Side-chain changes in a nanobody designed against Cyberlindnera jadinii profilin

The target is profilin from Cyberlindnera jadinii: MVENELRRLVEESGILSPEGALLFSKDGVLGSYGVAKLEDFDDLRDLKLTKEGFGLYELHSYKILILAKGNETLAVYTKSRP

The starting nanobody, numbered sequentially along its chain, is: QVQLQESGGGLVQAGGSLRLSCAASEHTDSISALGWFRQAPGKEREFVAAIFLDFGYRYYADSVKGRFTISRDNAKRTQYLQMSSLKPEDTAVYYCAAEESNRISVEEEDYDYWGQGTQVTVSS

Here is the predicted structure of the unmutated complex.
Amino acid sequence: MVENELRRLVEESGILSPEGALLFSKDGVLGSYGVAKLEDFDDLRDLKLTKEGFGLYELHSYKILILAKGNETLAVYTKSRP
Amino acid sequence: QVQLQESGGGLVQAGGSLRLSCAASEHTDSISALGWFRQAPGKEREFVAAIFLDFGYRYYADSVKGRFTISRDNAKRTQYLQMSSLKPEDTAVYYCAAEESNRISVEEEDYDYWGQGTQVTVSS
């Protein structure tokens, strides 16, 4: 996925103040933008998710919302908490 | 402790709309999710919708997706459930709830504060 397409998808999702995102499948990274780093895939691929496909992870100063649907997983990075 | 109070329930015809409100007694930075659950007579309480506040992410049960919208107004410490295209199957007591545990969950066991409920009755 081209970086700008991923950015628009995340911004249209209604998630507040996204700083970046990583989109991946079990086989690797499909796209990324912003503060997301490709090596984060190794930390995120094995996270335990709820049966709805939700996960929460903290990496460095970011809080990361994990949303899995079908064969793809979206990780959205946000820095601030109100 | 946060106290929650629902309002806006009532009788409505099938196909109609209704907006529920849930006011919180105080503002707290520790609340991580706001949600709505419902319980029909003789059934277990079930998840309807939530907003996960750190992300602004809204999630809906499949049975209400496309018909219900959760929102909130931080200045008023109030969340809303806008219900449209109501069906007799939506008849239930509706509860607002709040989660303090910094979890992403739709399970009622993970919600820490509960309102007392407001009745919604959808006639055919």
């Amino acid at each position: 996925m081209v970086e700008n397409e991923l950015r628009r998808l995340v911004e249209e999702s209604g998630i507040l103040s996204p700083e970046g995102a990583l989109l991946f499948s079990k086989d690797g990274v499909l796209g990324s933008y912003g503060v997301a780093k490709l090596e984060d895939f190794d930390d995120l691929r094995d996270l335990k998710l709820t049966k709805e496909g939700f996960g929460l992870y903290e990496l460095h100063s970011y809080k990361i919302l994990i949303l899995a649907k079908g064969n793809e997983t979206l990780a959205v990075y946000t820095k601030s908490r109100p | 402790q946060v106290q929650l109070q629902e309002s806006g329930g009532g009788l409505v015809q099938a196909g109609g709309s209704l907006r529920l409100s849930c006011a919180a007694s105080e503002h707290t930075d520790s609340i991580s999710a706001l949600g709505w659950f419902r319980q029909a007579p003789g059934k277990e309480r079930e998840f309807v919708a939530a907003i996960f506040l750190d992300f602004g992410y809204r999630y809906y049960a499949d049975s209400v997706k496309g018909r219900f919208t959760i929102s909130r107004d931080n200045a008023k410490r109030t969340q809303y459930l806008q219900m449209s295209s109501l069906k007799p199957e939506d008849t239930a007591v509706y509860y607002c709830a709040a989660e303090e545990s910094n979890r992403i969950s739709v399970e009622e066991e993970d919600y820490d504060y509960w309102g007392q409920g407001t009745q919604v009755t959808v006639s055919s």

All structures and binding effects described here are computational predictions, and none comes from experimental measurement.

1. Calculations indicate that G56N, in the binder's CDR2, disfavors complex formation relative to the starting design. G56 only grazes target loop residues G14 and L16, and the asparagine mutant cannot be placed reliably on profilin. So little original contact does not explain the loss.

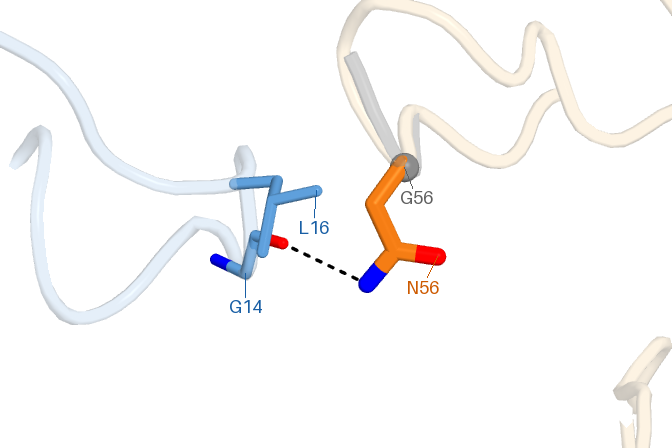
G56N beside target G14 and L16, with the old side chain gray, the new one orange and target residues blue, as in all close-ups. These views use one predicted model apiece and draw its polar contacts as dashes; the text follows the consensus of the predictions, so the two can differ.

2. The CDR2 mutant R58T has a lower predicted affinity than the starting design. R58 makes no lasting contact with profilin, yet with threonine there the binding mode becomes uncertain. Any role for the arginine is presumably indirect.

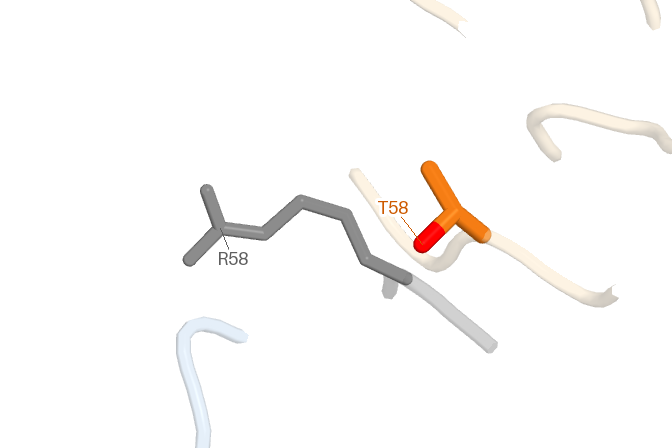
R58T, with no target residue near enough to be drawn.

3. Under N102W, in CDR3, modelled binding is worse. N102 lies at the fringe of target L56 and K63, and the mutant has no dependable placement. A bulky indole may be hard to accommodate here. The starting design remains the current lead.

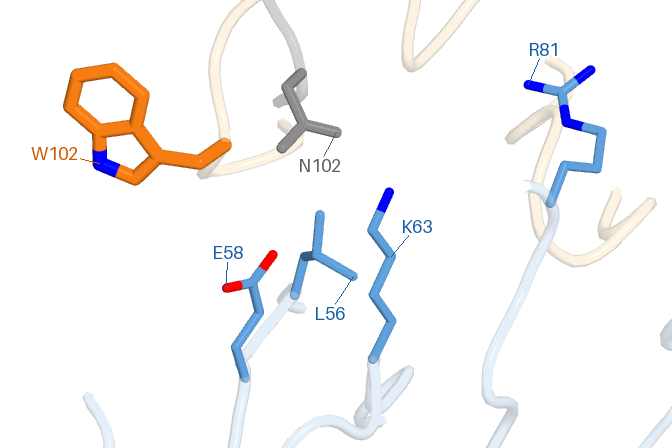
N102W with target L56, E58, K63 and R81.

4. The predicted affinity of F52M/G56N/Y59E/N102G comes out far ahead, and this mutant becomes the current lead. The binder shifts on the target. In CDR2, F52 contacted only target F54, whereas M52 also reaches L56 and L65, plausibly because a flexible, nonpolar chain can follow this hydrophobic strand surface. N56 rests against target L16, E59 keeps the tyrosine's contact with target F54 but not E52, and G102 in CDR3 skirts target L56, Y57 and E58. Elsewhere, framework F47 gains target E52 and F54, and binder F55 gains I15, while binder I104 leaves target F54 and L65 and binder V106 leaves E52. No single change can be credited, but G56N, unfavorable alone, is evidently acceptable in this company.

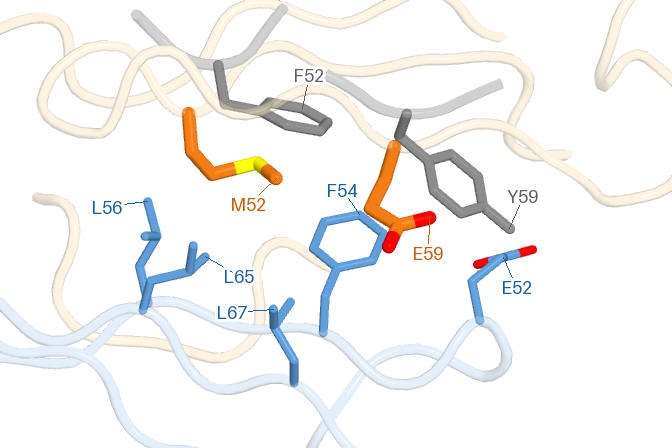
F52M and Y59E with target E52, F54, L56, L65 and L67.

5. R58T/I104T/S105G is likely beneficial for predicted binding relative to the current lead, and all three changes are carried forward. In CDR3, the backbone hydrogen bond to target L56 passes from I104 to G105, which gives up the serine's contact with target K48. T104 only brushes target L56 and Y57. Glycine may help the loop lie against the strand, although its effect is not isolated. T58, unfavorable in the starting design, still sits clear of the target.

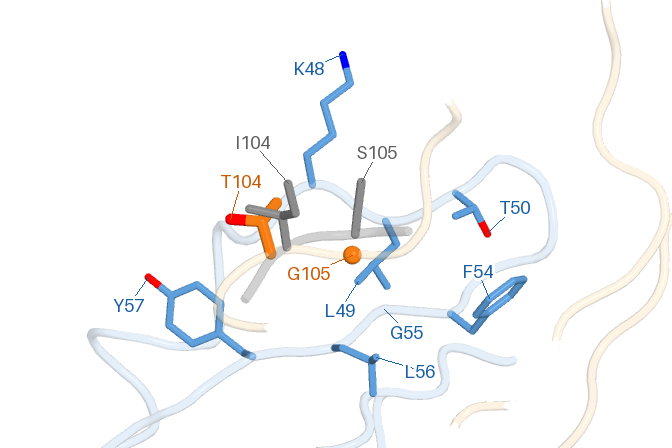
S105G and I104T with target K48, T50, F54, G55, L56 and Y57.

6. Calculations indicate that M52N/Y57F/E107N strongly disfavors complex formation. In the current lead, M52 covers target F54, L56 and L65, binder Y57 in CDR2 covers I15, L65 and L67, and E107 in CDR3 rests on T50. No reliable complex emerges for the mutant. A polar amide on the hydrophobic patch beneath M52 is a plausible cause, but the other changes may contribute.

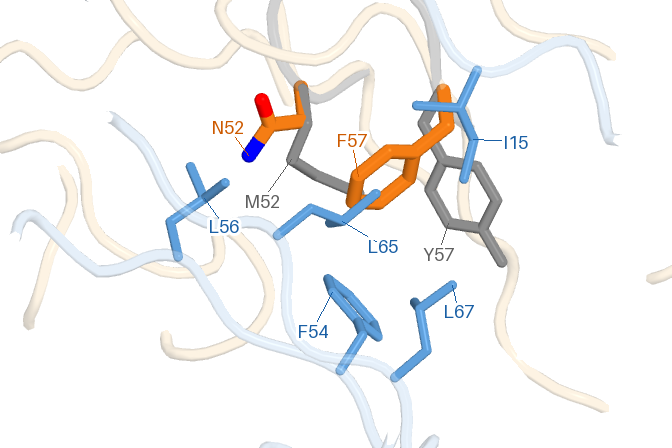
Y57F and M52N, laid onto the earlier design's pose, with target I15, F54, L56, L65 and L67.

7. Mutant I31W/F55W/T104W has a much lower predicted affinity than the current lead. In CDR2, W55 retains the phenylalanine's contacts with target I15, L56, K63, I64, L65 and T78 and its backbone hydrogen bond to L16, and adds packing and a hydrogen bond at V76. W104 leans on target Y57. However, the CDR1 change removes the backbone hydrogen bond from I31 to target R81, and binder D54 loses its salt bridge to that arginine. The added packing apparently fails to offset the costs of these larger rings.

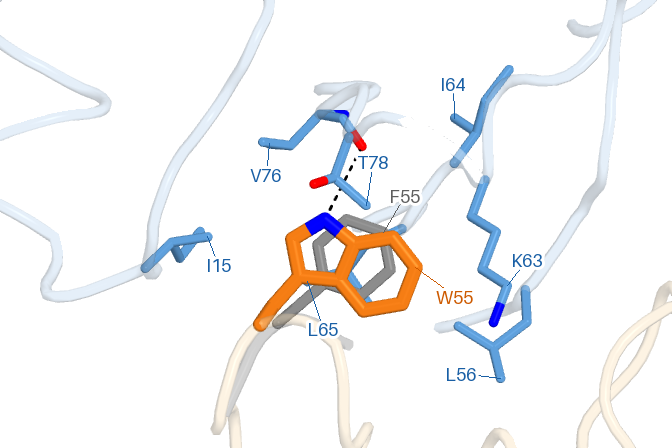
F55W with target I15, L56, K63, I64, L65, V76 and T78.

8. Under Y57L/G102S/R103I, binding is expected to be much worse. Binder G102 and R103 touch profilin only lightly, whereas binder Y57 lies on target I15, L65 and L67. The mutant's position on the target is unresolved. Leucine may cover that patch less well than a ring, or serine may restrict CDR3, and these possibilities cannot be separated.

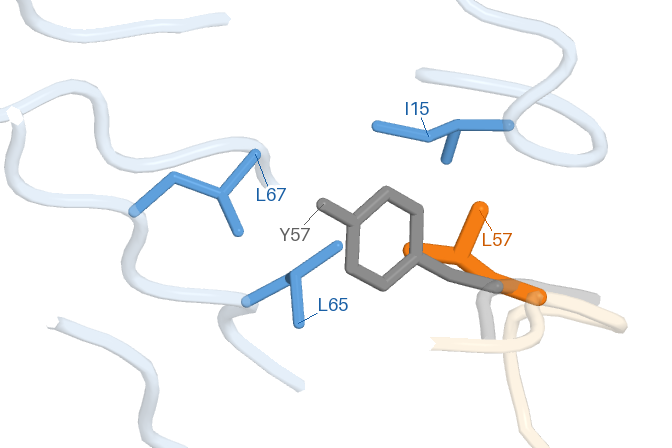
Y57L with target I15, L65 and L67.

9. The computed affinity of Y57W comes out ahead, making this mutant the current lead. The tryptophan meets the same target residues as the tyrosine: I15, L65 and L67. Because the change is made alone, the gain belongs to this position, and the broader indole probably covers these aliphatic side chains more fully.

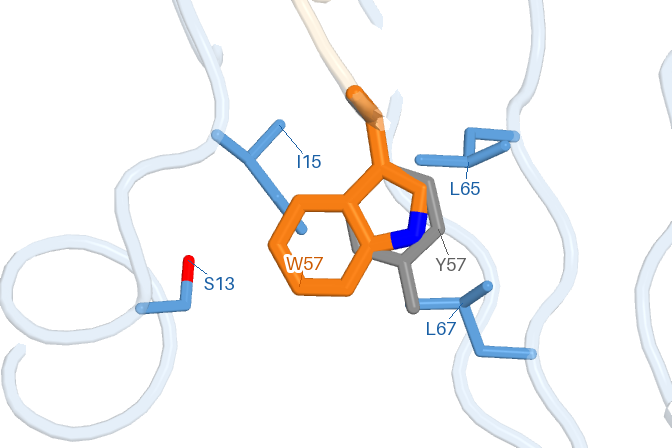
Y57W with target S13, I15, L65 and L67.

10. M52W/D54N/G105Y is likely very detrimental to predicted binding, and no trustworthy arrangement is found for the complex. Asparagine cannot reproduce the salt bridge from binder D54, in CDR2, to target K63. The large rings may also crowd the places where M52 fits against target F54, L56 and L65 and where G105 bonds to the L56 backbone.

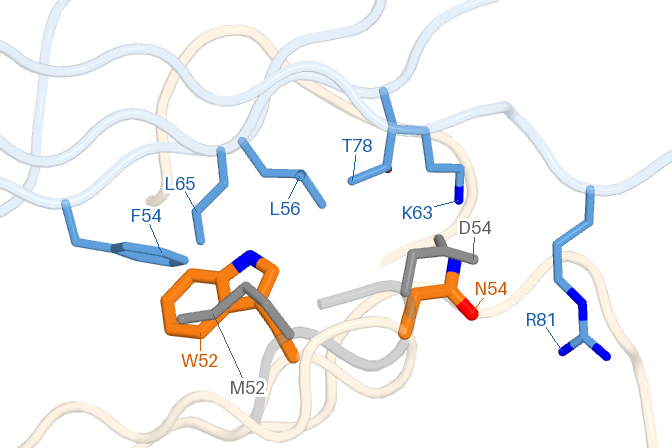
D54N and M52W with target F54, L56, K63, L65, T78 and R81.

11. Calculations indicate that M52I/F55Y/E107Y strongly disfavors complex formation. The changes affect the binder's contacts with the target F54 patch, the site around L65 and T78, and loop residue T50, respectively, and the mutant cannot be positioned with confidence. Branching at position 52 or a hydroxyl at 55 could disturb close packing, though neither is tested alone here.

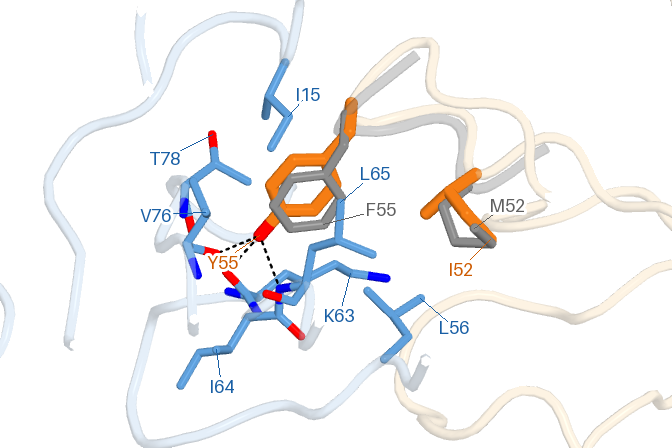
F55Y and M52I with target I15, L56, K63, I64, L65, V76 and T78.

12. For D54T/F55L/N56D/S101G, predicted affinity is far below that of the current lead, with no well-defined binding mode. The mutant removes both the D54 carboxylate and the CDR3 S101 hydroxyl that engage target K63. It also replaces the binder's F55 ring with a smaller group and puts a charge where N56 meets target L16. Any of these could account for the loss.

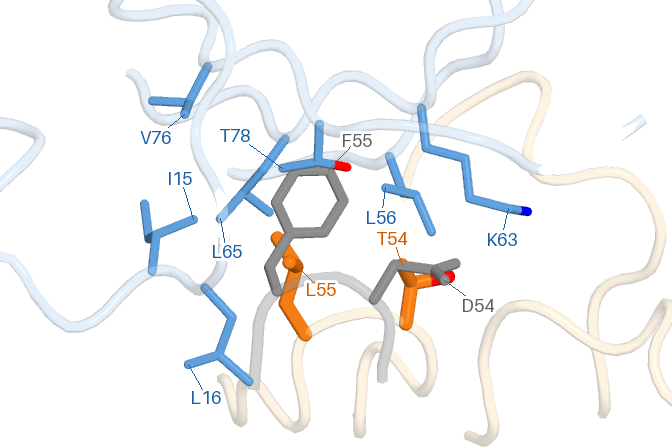
F55L and D54T with target I15, L16, L56, K63, L65, V76 and T78.

13. Under F55R alone, modelled binding is much worse, and the binder has no credible placement. F55 normally sits among target I15, L56, I64, L65 and T78, beside K63. A positive charge is probably costly in this largely nonpolar site, particularly next to a lysine.

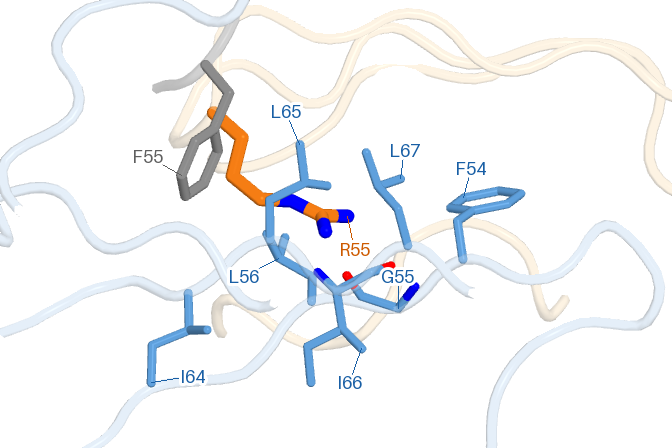
F55R, laid onto the earlier design's pose, with target F54, G55, L56, I64, L65, I66 and L67.

14. The predicted affinity of F55Y comes out far behind that of the current lead. Tyrosine preserves most of the phenylalanine's contacts, including the backbone hydrogen bond to target L16, but trades packing on target I64 for a hydrogen bond to its backbone. Binder W57 also gains contact with target S13. The contacts alone do not explain so large a loss, though burying the hydroxyl may cost more than its new bond returns.

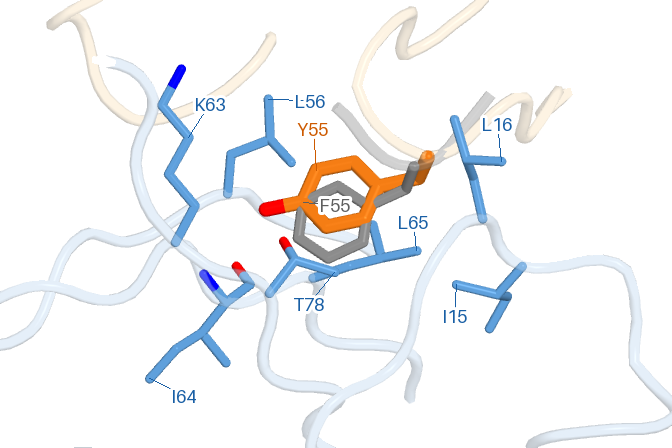
F55Y with target I15, L16, L56, K63, I64, L65 and T78.

15. S32N, in CDR1, is likely about neutral for predicted binding and is not retained. S32 scarcely reaches target L56 and K63, whereas N32 forms a hydrogen bond to K63. Binder S101 meanwhile loses its own bond to that lysine, so one partner seems simply to replace another.

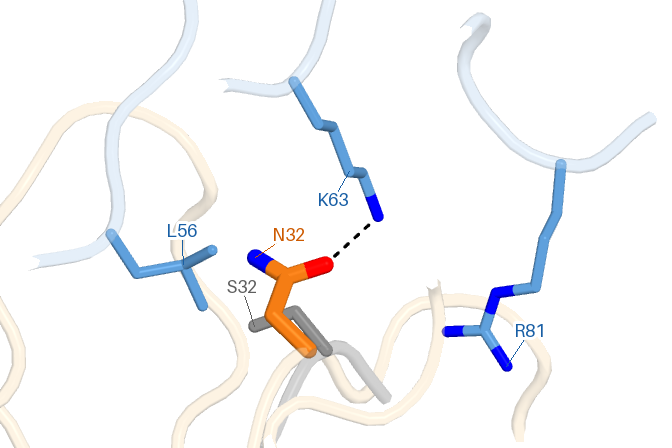
S32N with target L56, K63 and R81.

16. Calculations indicate that F55M/E59D/S101V/E107Q strongly disfavors complex formation, leaving the docking uncertain. The binder loses the ring at 55 and the S101 hydroxyl that bonds to target K63, while the side chains resting on target F54 and T50 are shortened and neutralized, respectively. The result agrees with a preference for phenylalanine at 55 without isolating it.

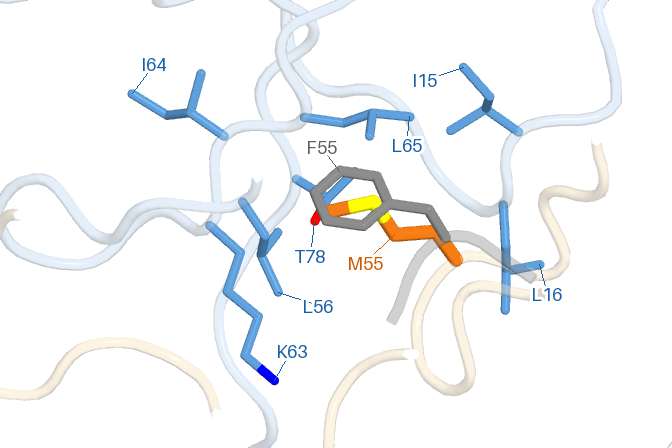
F55M with target I15, L16, L56, K63, I64, L65 and T78.

The best design overall is mutant 9, which carries F52M/G56N/Y57W/R58T/Y59E/N102G/I104T/S105G. Its interface is modelled with confidence, and it is predicted to bind far better than the starting design.

Its sequence is: QVQLQESGGGLVQAGGSLRLSCAASEHTDSISALGWFRQAPGKEREFVAAIMLDFNWTEYADSVKGRFTISRDNAKRTQYLQMSSLKPEDTAVYYCAAEESGRTGVEEEDYDYWGQGTQVTVSS

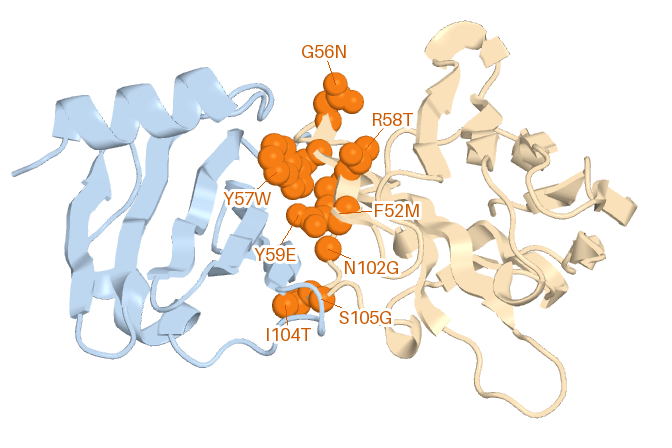
The final complex, with profilin pale blue, the binder pale orange and side chains that differ from the start as orange spheres.

The predictions favor a binder that covers profilin's hydrophobic strand surface and the neighboring I15 loop, chiefly through CDR2. Binder position 55 is best served by phenylalanine, set among target I15, L56, L65 and T78 with a backbone bond to L16. Position 57 favors tryptophan over target I15, L65 and L67. Flexible methionine at 52 appears to suit target F54, L56 and L65, although it was only tested alongside other changes, and binder F47, E59 and V106 also contact target F54.

Around this core, the favored design offers target K63 a carboxylate from binder D54 and a hydrogen bond from S101. Glycines at binder 102 and 105 accompany backbone hydrogen bonds to target E58 and L56. The predictions argue against arginine or tyrosine at 55 and, in the starting background, tryptophan at 102. More tentatively, they discourage replacing M52, removing the charge of D54 or adding large rings to CDR3. An extra hydrogen bond or contact does not by itself imply better predicted binding.